Reading a guanylyltransferase surface, one design at a time

The target is molybdenum cofactor guanylyltransferase from Alphaproteobacteria, an enzyme that attaches GMP to the molybdenum cofactor. The sequence used here may be one domain of it.

Target sequence: MTDPPRILGAVLAGGASRRFGSDKALVPFDGAPMLDHVVQTLTPQVAELVICGRGWPGLRTLPDASPERIGPLAGLESALRYAATNGYDAVLTTPVDVVPLPHDLLTRLAGPRAAVFEDQWLIGYWPVALHATLARFLDSGNRRWQAWMDETGAIRVPEPHPLHNLNTREEWAVIAA

The site combines a long loop, running from Gly53 to Thr61, with nearby helices and strands. Trp56, Pro57 and Leu59 offer greasy surface, Asp36 and Glu48 carry negative charge, and Arg18, Arg54 and Arg60 carry positive charge. The binder is a 63-residue helical miniprotein.

Starting binder: MKRLTAKESYEIYLEGKKLFKKLKAEGLSEEELFEEMAKFYESKGIDVAWWYDNKEELLKIFN

Structure prediction before any mutation:
């Protein structure tokens, strides 16, 4: 009888994807930047879509909490804080470079506990109550995504089909064919 | 100022692509293109501070 949960989508675009010379968000995919595909697929699945660690046209950019907070967990922290402030019930995260994204992410991942895909840990569902837990986790100096998953007891959900990280032009050519 | 829905954000992205293409065809310089796009996003309620710190990224995304 309650309304469905309000979900904030957050593209995690910080950290290594920008610091190692190649911006994975801009890798061409079917005549457009890769992140256009990710955004297009996420748009119908969430109430609001934001981006962490970089800007993207049309999306609100969430700032990092501090200069020393870098990487995908810093992005998740910013997204969870924004979600708590703005009345969202959870954050749905994705990286910038995974295709093809399922169109039914919430059906597969949403629930009372944190959940991630087994082989794509940055695709996850994070109840908003975790924002304080993550702030403390990051204050302890730990920035490892797997350690965060262990901290929360995140459920690992099998993917509905193979998902690919497009780290190189060769990997993109295989998917586009 | 209201938060944008995901759908509104994507529509603004598509609208911005059309505007960028039009302005480029009209012969605007890269500086002029950036300023017009920043004004466009600001008019839609999007904070443009990141774009001012990363001007080249806006141009890379659209061409």
């Amino acid at each position: 009888m309650t309304d469905p949960p309000r979900i904030l989508g957050a593209v995690l675009a910080g950290g290594a994807s920008r610091r190692f010379g190649s911006d994975k968000a801009l890798v061409p995919f079917d005549g457009a930047p890769m992140l256009d595909h990710v955004v297009q697929t996420l748009t119908p699945q969430v109430a609001e879509l934001v981006i962490c660690g970089r800007g993207w046209p049309g999306l609100r950019t969430l700032p990092d909490a501090s200069p020393e907070r870098i990487g995908p967990l810093a992005g998740l922290e910013s997204a969870l804080r924004y979600a708590a402030t703005n009345g969202y019930d959870a954050v749905l995260t994705t990286p910038v470079d995974v295709v093809p994204l399922p169109h039914d992410l919430l059906t597969r991942l949403a629930g009372p506990r944190a959940a991630v895909f087994e082989d794509q840990w940055l695709i996850g569902y994070w109840p908003v109550a975790l924002h304080a837990t993550l702030a403390r986790f990051l204050d302890s100096g730990n920035r490892r995504w797997q350690a965060w998953m262990d901290e929360t007891g995140a459920i690992r959900v099998p993917e509905p089909h193979p998902l690919h990280n497009l780290n190189t032009r060769e990997e993109w050519a295989v998917i586009a064919a | 100022m209201k938060r944008l829905t995901a759908k509104e954000s994507y529509e603004i992205y598509l609208e911005g692509k059309k505007l960028f293409k039009k302005l480029k065809a009209e012969g605007l310089s890269e500086e002029e293109l950036f300023e017009e796009m920043a004004k466009f996003y600001e008019s839609k309620g999007i904070d443009v501070a990141w774009w001012y710190d990363n001007k080249e990224e806006l141009l890379k995304i659209f061409n």

In the starting model, helix 1 lies across the target's Asp36, Gln40 and Thr43, while helices 2, 3 and 4 gather around its Pro57. All structures here are computed, and so are the outcomes: each reflects how favorably a structure prediction model rates the variant's interface, not a measurement. Each design modifies the running best, which is replaced only by a design predicted to bind better.

Problem: Would the Trp51Thr/Asn54Glu variant bind the target less well than the running best?

Solution: Yes, much less well, by prediction. Trp51, in helix 3, packs against the target's Gly55, Trp56 and Pro57; Asn54, in the following loop, only grazes its Arg18. The variant has no reliable modelled pose, so its new contacts can't be read. One plausible reason is that small Thr51 can't replace Trp51's broad aromatic surface. The running best stays.

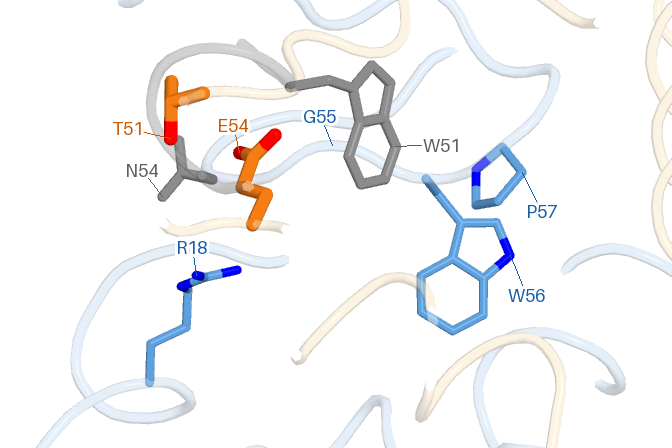
Close-up of Trp51Thr/Asn54Glu, with the old side chains gray, the new ones orange, and the target's Arg18, Gly55, Trp56 and Pro57 blue. Here and below, any dashes link polar atoms that lie close in one sampled model; a bond that most other predictions lack is treated as absent in the text.

Problem: Hypothetically, would Ser9Gly/Tyr13Asp/Asn54His/Glu57Val make this binder worse at binding the target or better?

Solution: Worse, according to the prediction. In helix 1, Ser9 loses its hydrogen bond to the backbone of the target's Gly58, and Asp13 sits near Asp36, another negative charge. In helix 4, Val57 can't keep Glu57's salt bridge with the target's Arg54. His54 still only grazes Arg18. Lost polar contacts and like charges probably both contribute, but the mutations aren't separated. The running best stays.

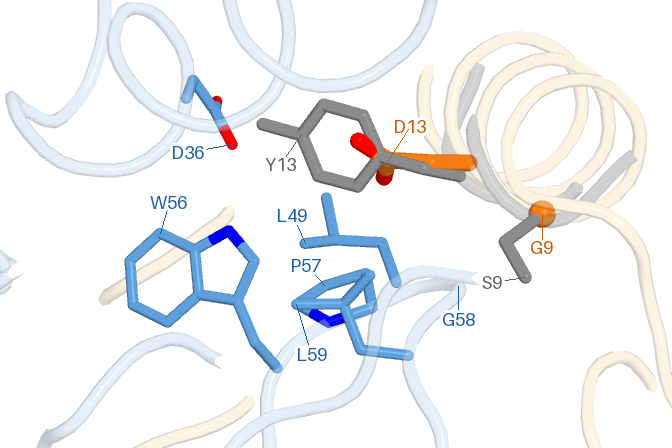
Close-up of Ser9Gly and Tyr13Asp near the target's Asp36, Leu49, Trp56, Pro57, Gly58 and Leu59.

Problem: In short, what is the expected effect of Leu4Val/Tyr10His/Tyr41Arg/Ile61Thr on binding?

Solution: It is expected to diminish binding strongly. Tyr10, in helix 1, hydrogen-bonds to the target's Asp36 and packs on Val39 and Gln40. Tyr41 in helix 2 and Ile61 in helix 4 both cover Pro57, while Leu4 makes only glancing contact. The model can't place the variant with confidence. Putting charged Arg41 and polar Thr61 near Pro57 may weaken that greasy patch. The running best stays.

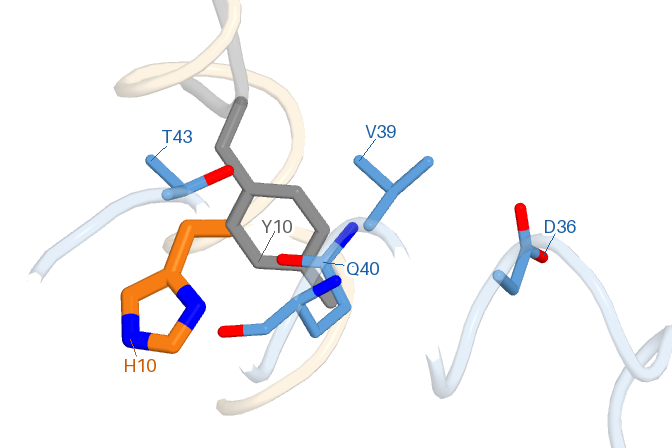
Close-up of Tyr10His near the target's Asp36, Val39, Gln40 and Thr43.

Problem: Would the Leu4Phe/Tyr41Phe/Ile46Leu/Phe62Gly variant bind the target less well than the running best?

Solution: Yes, the prediction puts it far behind. The whole pose shifts. Phe41 still packs on the target's Pro57 and adds Phe29 and Gly58, but Leu46, in the loop before helix 3, moves off Gly58 toward Arg60. Gly62, near the end of helix 4, has no side chain with which to cover Pro57, which may help explain the drop. Phe4 remains a marginal contact. The running best stays.

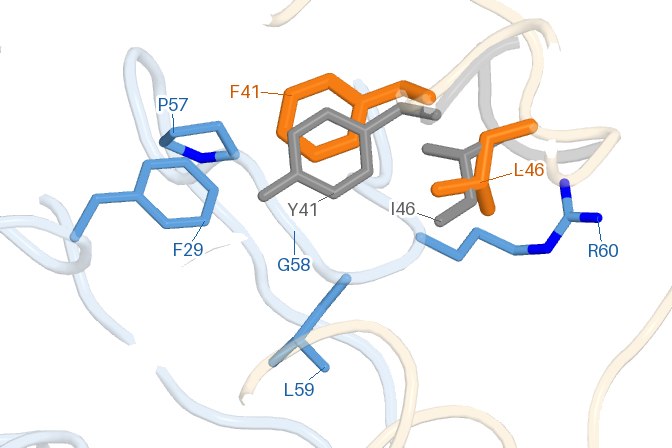
Close-up of Tyr41Phe and Ile46Leu near the target's Phe29, Pro57, Gly58, Leu59 and Arg60.

Problem: Hypothetically, would Ala6Leu/Tyr10Val/Trp50Glu/Ile61Leu make this binder worse at binding the target or better?

Solution: Much worse, the model predicts, and it finds no dependable pose. Ala6, in helix 1, nestles against the target's Thr43, Val46 and Glu48, with a backbone-to-backbone hydrogen bond to Ala47. Trp50, in helix 3, packs on Arg54 and Gly55. Larger Leu6 may crowd a close fit, and Glu50 gives up aromatic surface, but the blame can't be divided among the four changes. The running best stays.

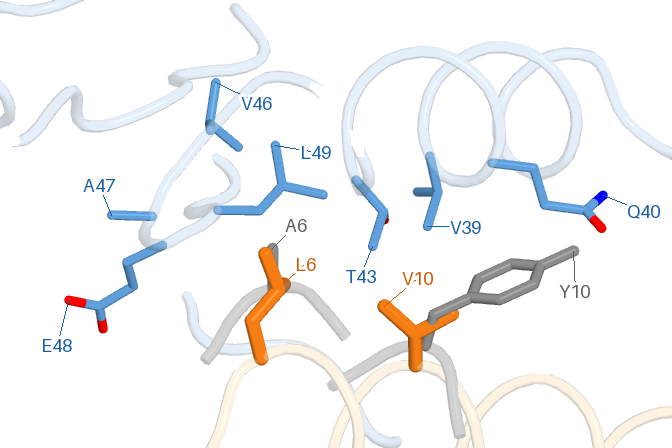
Close-up of Ala6Leu and Tyr10Val near the target's Val39, Gln40, Thr43, Val46, Ala47, Glu48 and Leu49.

Problem: In short, what is the expected effect of Tyr13His/Ile46Thr on binding?

Solution: It is expected to enhance binding. His13 keeps Tyr13's packing on the target's Pro57 and adds a hydrogen bond to Asp36. Thr46 still packs on Gly58, while neighboring Asp47 gains contact with Arg60 and a hydrogen bond to the backbone of Thr61. A polar ring seems well matched to a spot between an acid and a proline, though the two mutations aren't tested apart. Both carry forward in the new running best.

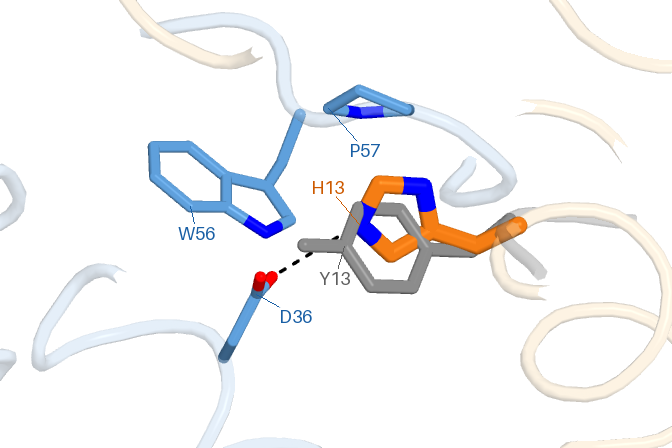
Close-up of Tyr13His near the target's Asp36, Trp56 and Pro57.

Problem: Would the Ile61Tyr/Phe62Met variant bind the target less well than the running best?

Solution: Yes, less well, by prediction. Tyr61 actually gains contacts, reaching the target's Leu26, Pro33 and Asp36, the last through a hydrogen bond. But Met62 nearly loses Pro57, and His13, Asp47 and Trp50 each give up a packing contact. Perhaps the bulkier Tyr61 disturbs its surroundings, so that local gains don't pay for losses elsewhere. The running best stays.

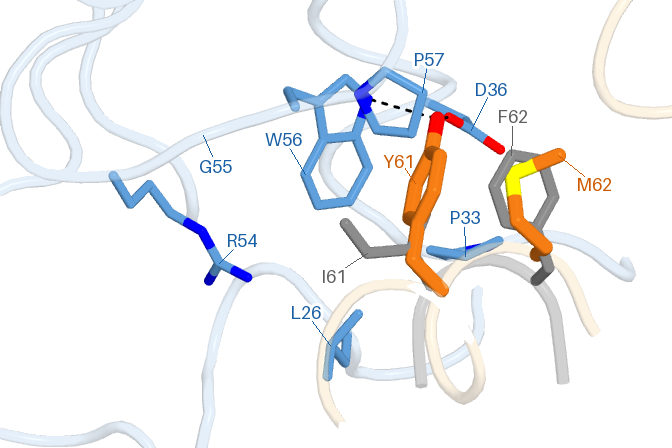
Close-up of Ile61Tyr/Phe62Met near the target's Leu26, Pro33, Asp36, Arg54, Gly55, Trp56 and Pro57.

Problem: Hypothetically, would Tyr10Met/His13Tyr/Trp50Glu/Lys60Glu make this binder worse at binding the target or better?

Solution: Worse, and by a wide predicted margin. Met10 and Tyr13 hold on to their predecessors' contacts, and Glu60 trades packing on the target's Leu26 for a salt bridge with Arg169. Glu50, however, makes no steady contact, where Trp50 had packed on Arg54, Gly55 and Thr61. Losing that large aromatic surface is a likely contributor. The running best stays.

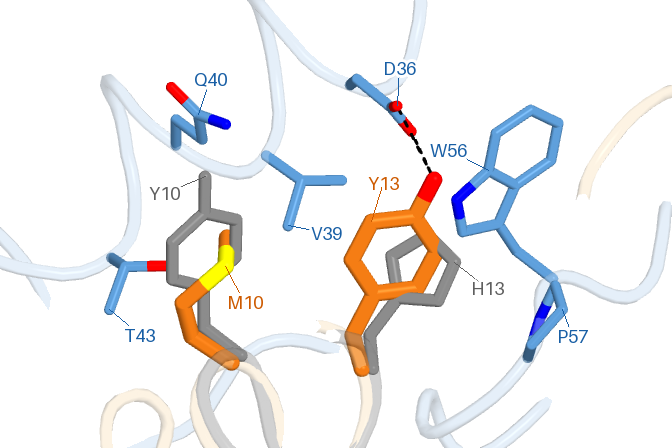
Close-up of Tyr10Met and His13Tyr near the target's Asp36, Val39, Gln40, Thr43, Trp56 and Pro57.

Problem: In short, what is the expected effect of Lys2Arg/Tyr41Phe on binding?

Solution: It is expected to have no real effect. Residue 2, in the leading loop, bonds to the target's Arg60 through its own backbone, so a new side chain needn't disturb that. Phe41 still packs on Pro57, which suggests the ring matters more there than Tyr's hydroxyl. Elsewhere, His13 gains a hydrogen bond while Arg3 loses its salt bridge with Glu48. The running best stays.

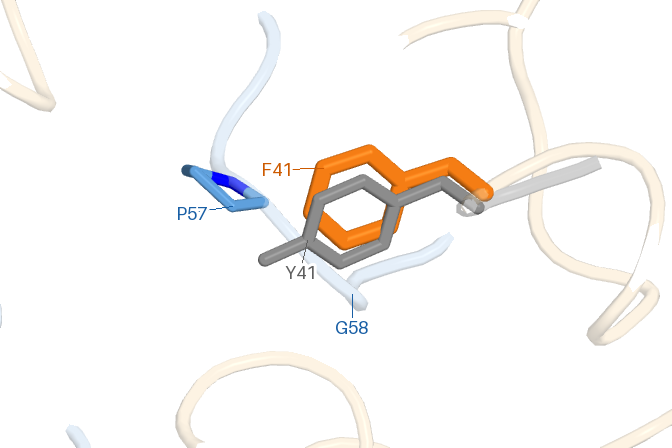
Close-up of Tyr41Phe near the target's Pro57 and Gly58.

Problem: Would the Tyr10Phe/Glu57Gln variant bind the target less well than the running best?

Solution: No, about as well, the model predicts. Phe10 still packs on the target's Gln40 and Thr43, though not Val39. Gln57 gives up the salt bridge with Arg54, but also the like charge near Asp23. Those two effects may roughly cancel. The running best stays.

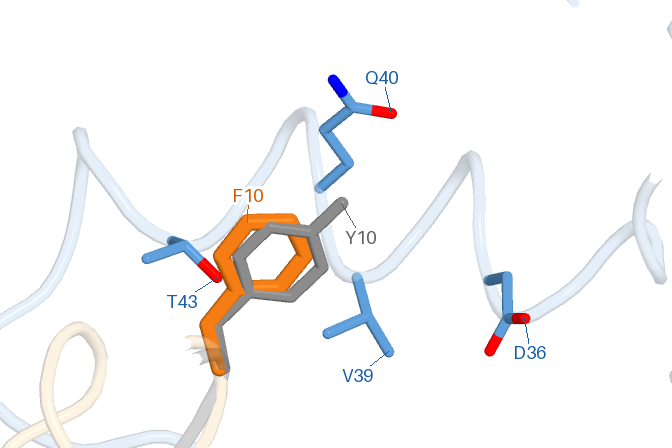
Close-up of Tyr10Phe near the target's Asp36, Val39, Gln40 and Thr43.

Problem: Hypothetically, would Lys7Trp/Tyr41Phe/Trp51Phe/Phe62Leu make this binder worse at binding the target or better?

Solution: Better, by prediction. Lys7, in helix 1, barely reached the target's Thr43; Trp7 packs on both Thr43 and Pro44. Phe41, Phe51 and Leu62 all still cover Pro57, and Phe51 also touches Gly55 and Trp56. More greasy contact at position 7 may help, but no variant isolates it. All four mutations join His13 and Thr46 in the new running best.

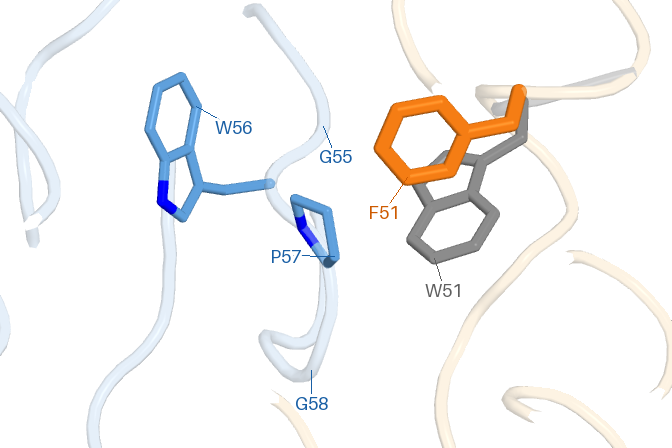
Close-up of Trp51Phe near the target's Gly55, Trp56, Pro57 and Gly58.

Problem: In short, what is the expected effect of His13Arg/Glu57Asp on binding?

Solution: It is expected to diminish binding. Arg13 forms a salt bridge with the target's Asp36, but loses His13's hydrogen bond to the backbone of Pro57, and Lys17 loses its own salt bridge with Asp36. Two positive side chains may be competing for one acid. Asp57 keeps its predecessor's salt bridges with Arg18 and Arg54. The running best stays.

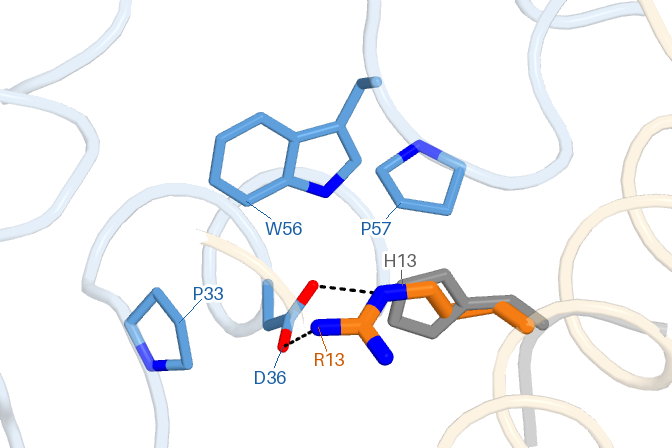
Close-up of His13Arg near the target's Pro33, Asp36, Trp56 and Pro57.

Problem: Would the Trp7Thr/Lys17His/Thr46Asp/Leu58Val variant bind the target less well than the running best?

Solution: No, about as well, by prediction. Thr7 barely reaches the target's Thr43, and Val58, in helix 4, leaves Pro57. In exchange, Asp46 hydrogen-bonds to the backbone of Gly58, and His17 keeps a hydrogen bond to Asp36. New polar contacts may offset the lost packing. The running best stays.

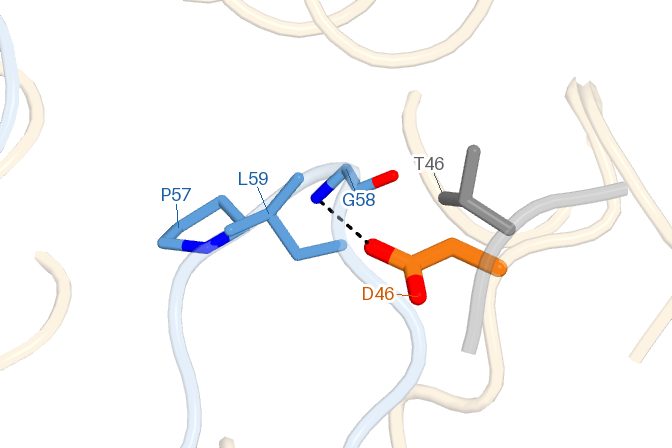
Close-up of Thr46Asp near the target's Pro57, Gly58 and Leu59.

Problem: Hypothetically, would Leu4Tyr/Ala6Met/Trp7Tyr/Tyr10Gln make this binder worse at binding the target or better?

Solution: Far worse, the model predicts, with no trustworthy pose to inspect. All four mutations fall at the front of the binder, where Ala6 fits against the target's Thr43, Val46 and Glu48, and Tyr10 packs on Gln40 and Thr43. Long Met6 may be too big for its place, and Gln10 lacks an aromatic ring. The running best stays.

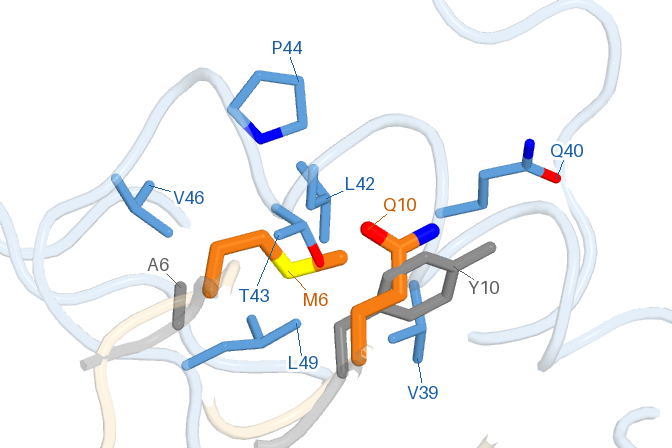
Close-up of Ala6Met and Tyr10Gln, the variant laid onto the earlier design's pose, near the target's Val39, Gln40, Leu42, Thr43, Pro44, Val46 and Leu49.

Problem: In short, what is the expected effect of Trp7Ser/His13Tyr/Trp50Glu/Phe51Tyr on binding?

Solution: It is expected to diminish binding. Tyr13 keeps the hydrogen bond to the target's Asp36, and Tyr51 gains hydrogen bonds to the backbone of Gly55 and Trp56. Against that, Ser7 loses most of Trp7's packing, and Glu50 swaps Trp50's broad contact for a hydrogen bond to Gly55's backbone. Lost aromatic surface probably outweighs the new polar contacts. The running best stays.

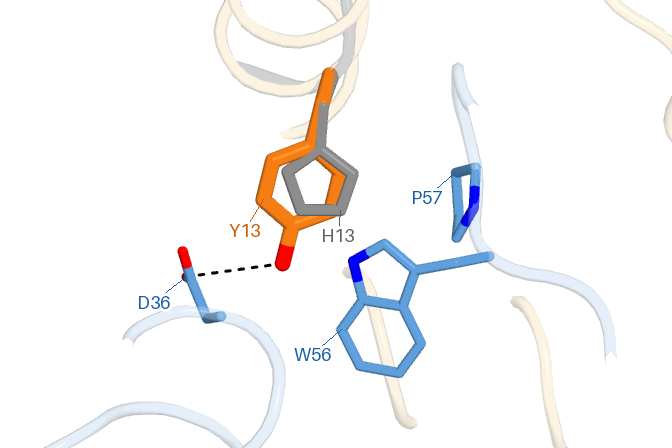
Close-up of His13Tyr near the target's Asp36, Trp56 and Pro57.

Problem: Would the Arg3Ile/Tyr10Phe/Phe41Asn/Phe51Gln variant bind the target less well than the running best?

Solution: Yes, much less well, by prediction, and its pose is unreliable. Arg3, in the leading loop, packs on the target's Glu48, Tyr82 and Asn86 and hydrogen-bonds to Asn86; Ile3 can't make that hydrogen bond. Asn41 and Gln51 also put polar groups where aromatic rings had covered Pro57. Any of these could contribute. The running best stays.

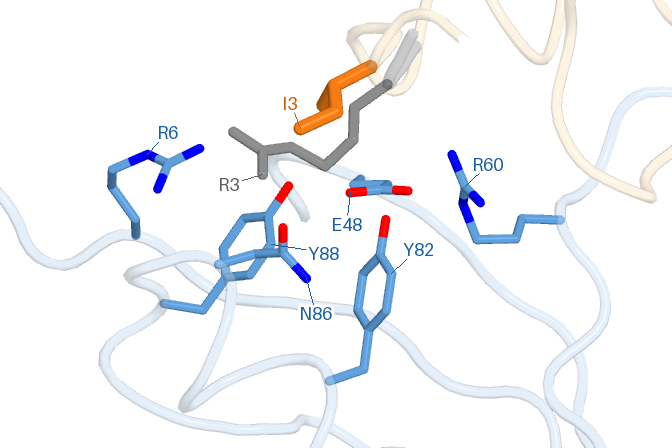
Close-up of Arg3Ile, the variant laid onto the earlier design's pose, near the target's Arg6, Glu48, Arg60, Tyr82, Asn86 and Tyr88.

Problem: Hypothetically, would Arg3Trp/Leu58Glu make this binder worse at binding the target or better?

Solution: Much worse, by prediction. Trp3 keeps only the packing on the target's Asn86, losing Glu48, Tyr82 and the hydrogen bond. Glu58 still packs on Pro57 and adds Gly55. The contacts therefore point toward position 3, where an uncharged ring can't offer Arg3's positive charge to Glu48, though the pairing leaves some doubt. The running best stays.

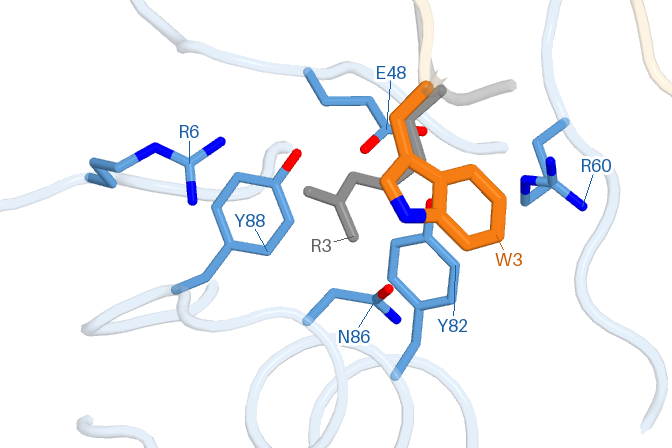
Close-up of Arg3Trp near the target's Arg6, Glu48, Arg60, Tyr82, Asn86 and Tyr88.

The overall best is therefore the Lys7Trp/Tyr41Phe/Trp51Phe/Phe62Leu design, built on Tyr13His/Ile46Thr. It is predicted to bind far better than the starting binder.

Final binder: MKRLTAWESYEIHLEGKKLFKKLKAEGLSEEELFEEMAKFFESKGTDVAWFYDNKEELLKILN

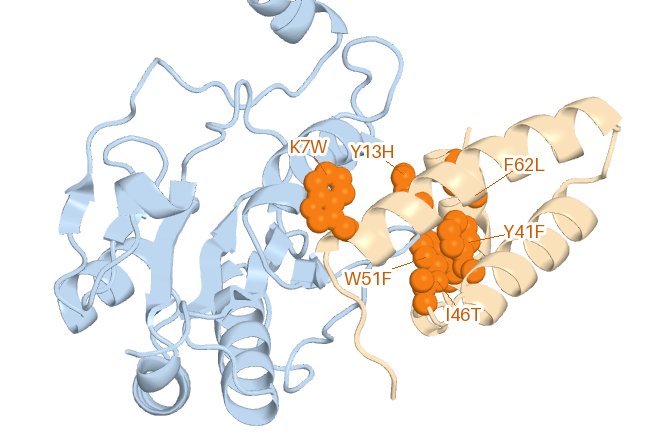
The whole final complex, with the target pale blue, the binder pale orange, and the side chains that differ from the start shown as orange spheres.

What does this target want from a binder? Every design combines mutations, so these are leanings, not proofs. The predictions favor greasy cover over the target's Pro57: an aromatic ring at binder positions 41 and 51, Ile at 61 and Leu at 62. Phe and Tyr look interchangeable at 41, while polar or charged replacements at 41 and 51 appear only in designs that fare worse. Position 50 favors Trp; Glu there features in three losing sets.

Near the target's Asp36, position 13 favors His, with Tyr, Asp and Arg all turning up in weaker designs. Position 3 favors Arg, which suits Glu48 and Asn86, and position 6 favors small Ala. Position 10 favors an aromatic ring, Tyr or Phe. Other places are more forgiving: Trp7 joins a winning set, yet Thr7 sits in one that holds level; Thr or Asp is tolerated at 46, and Glu or Gln at 57. Above all, avoid trading broad aromatic contact for a lone polar one, crowding Ala6, or placing a negative charge beside Asp36.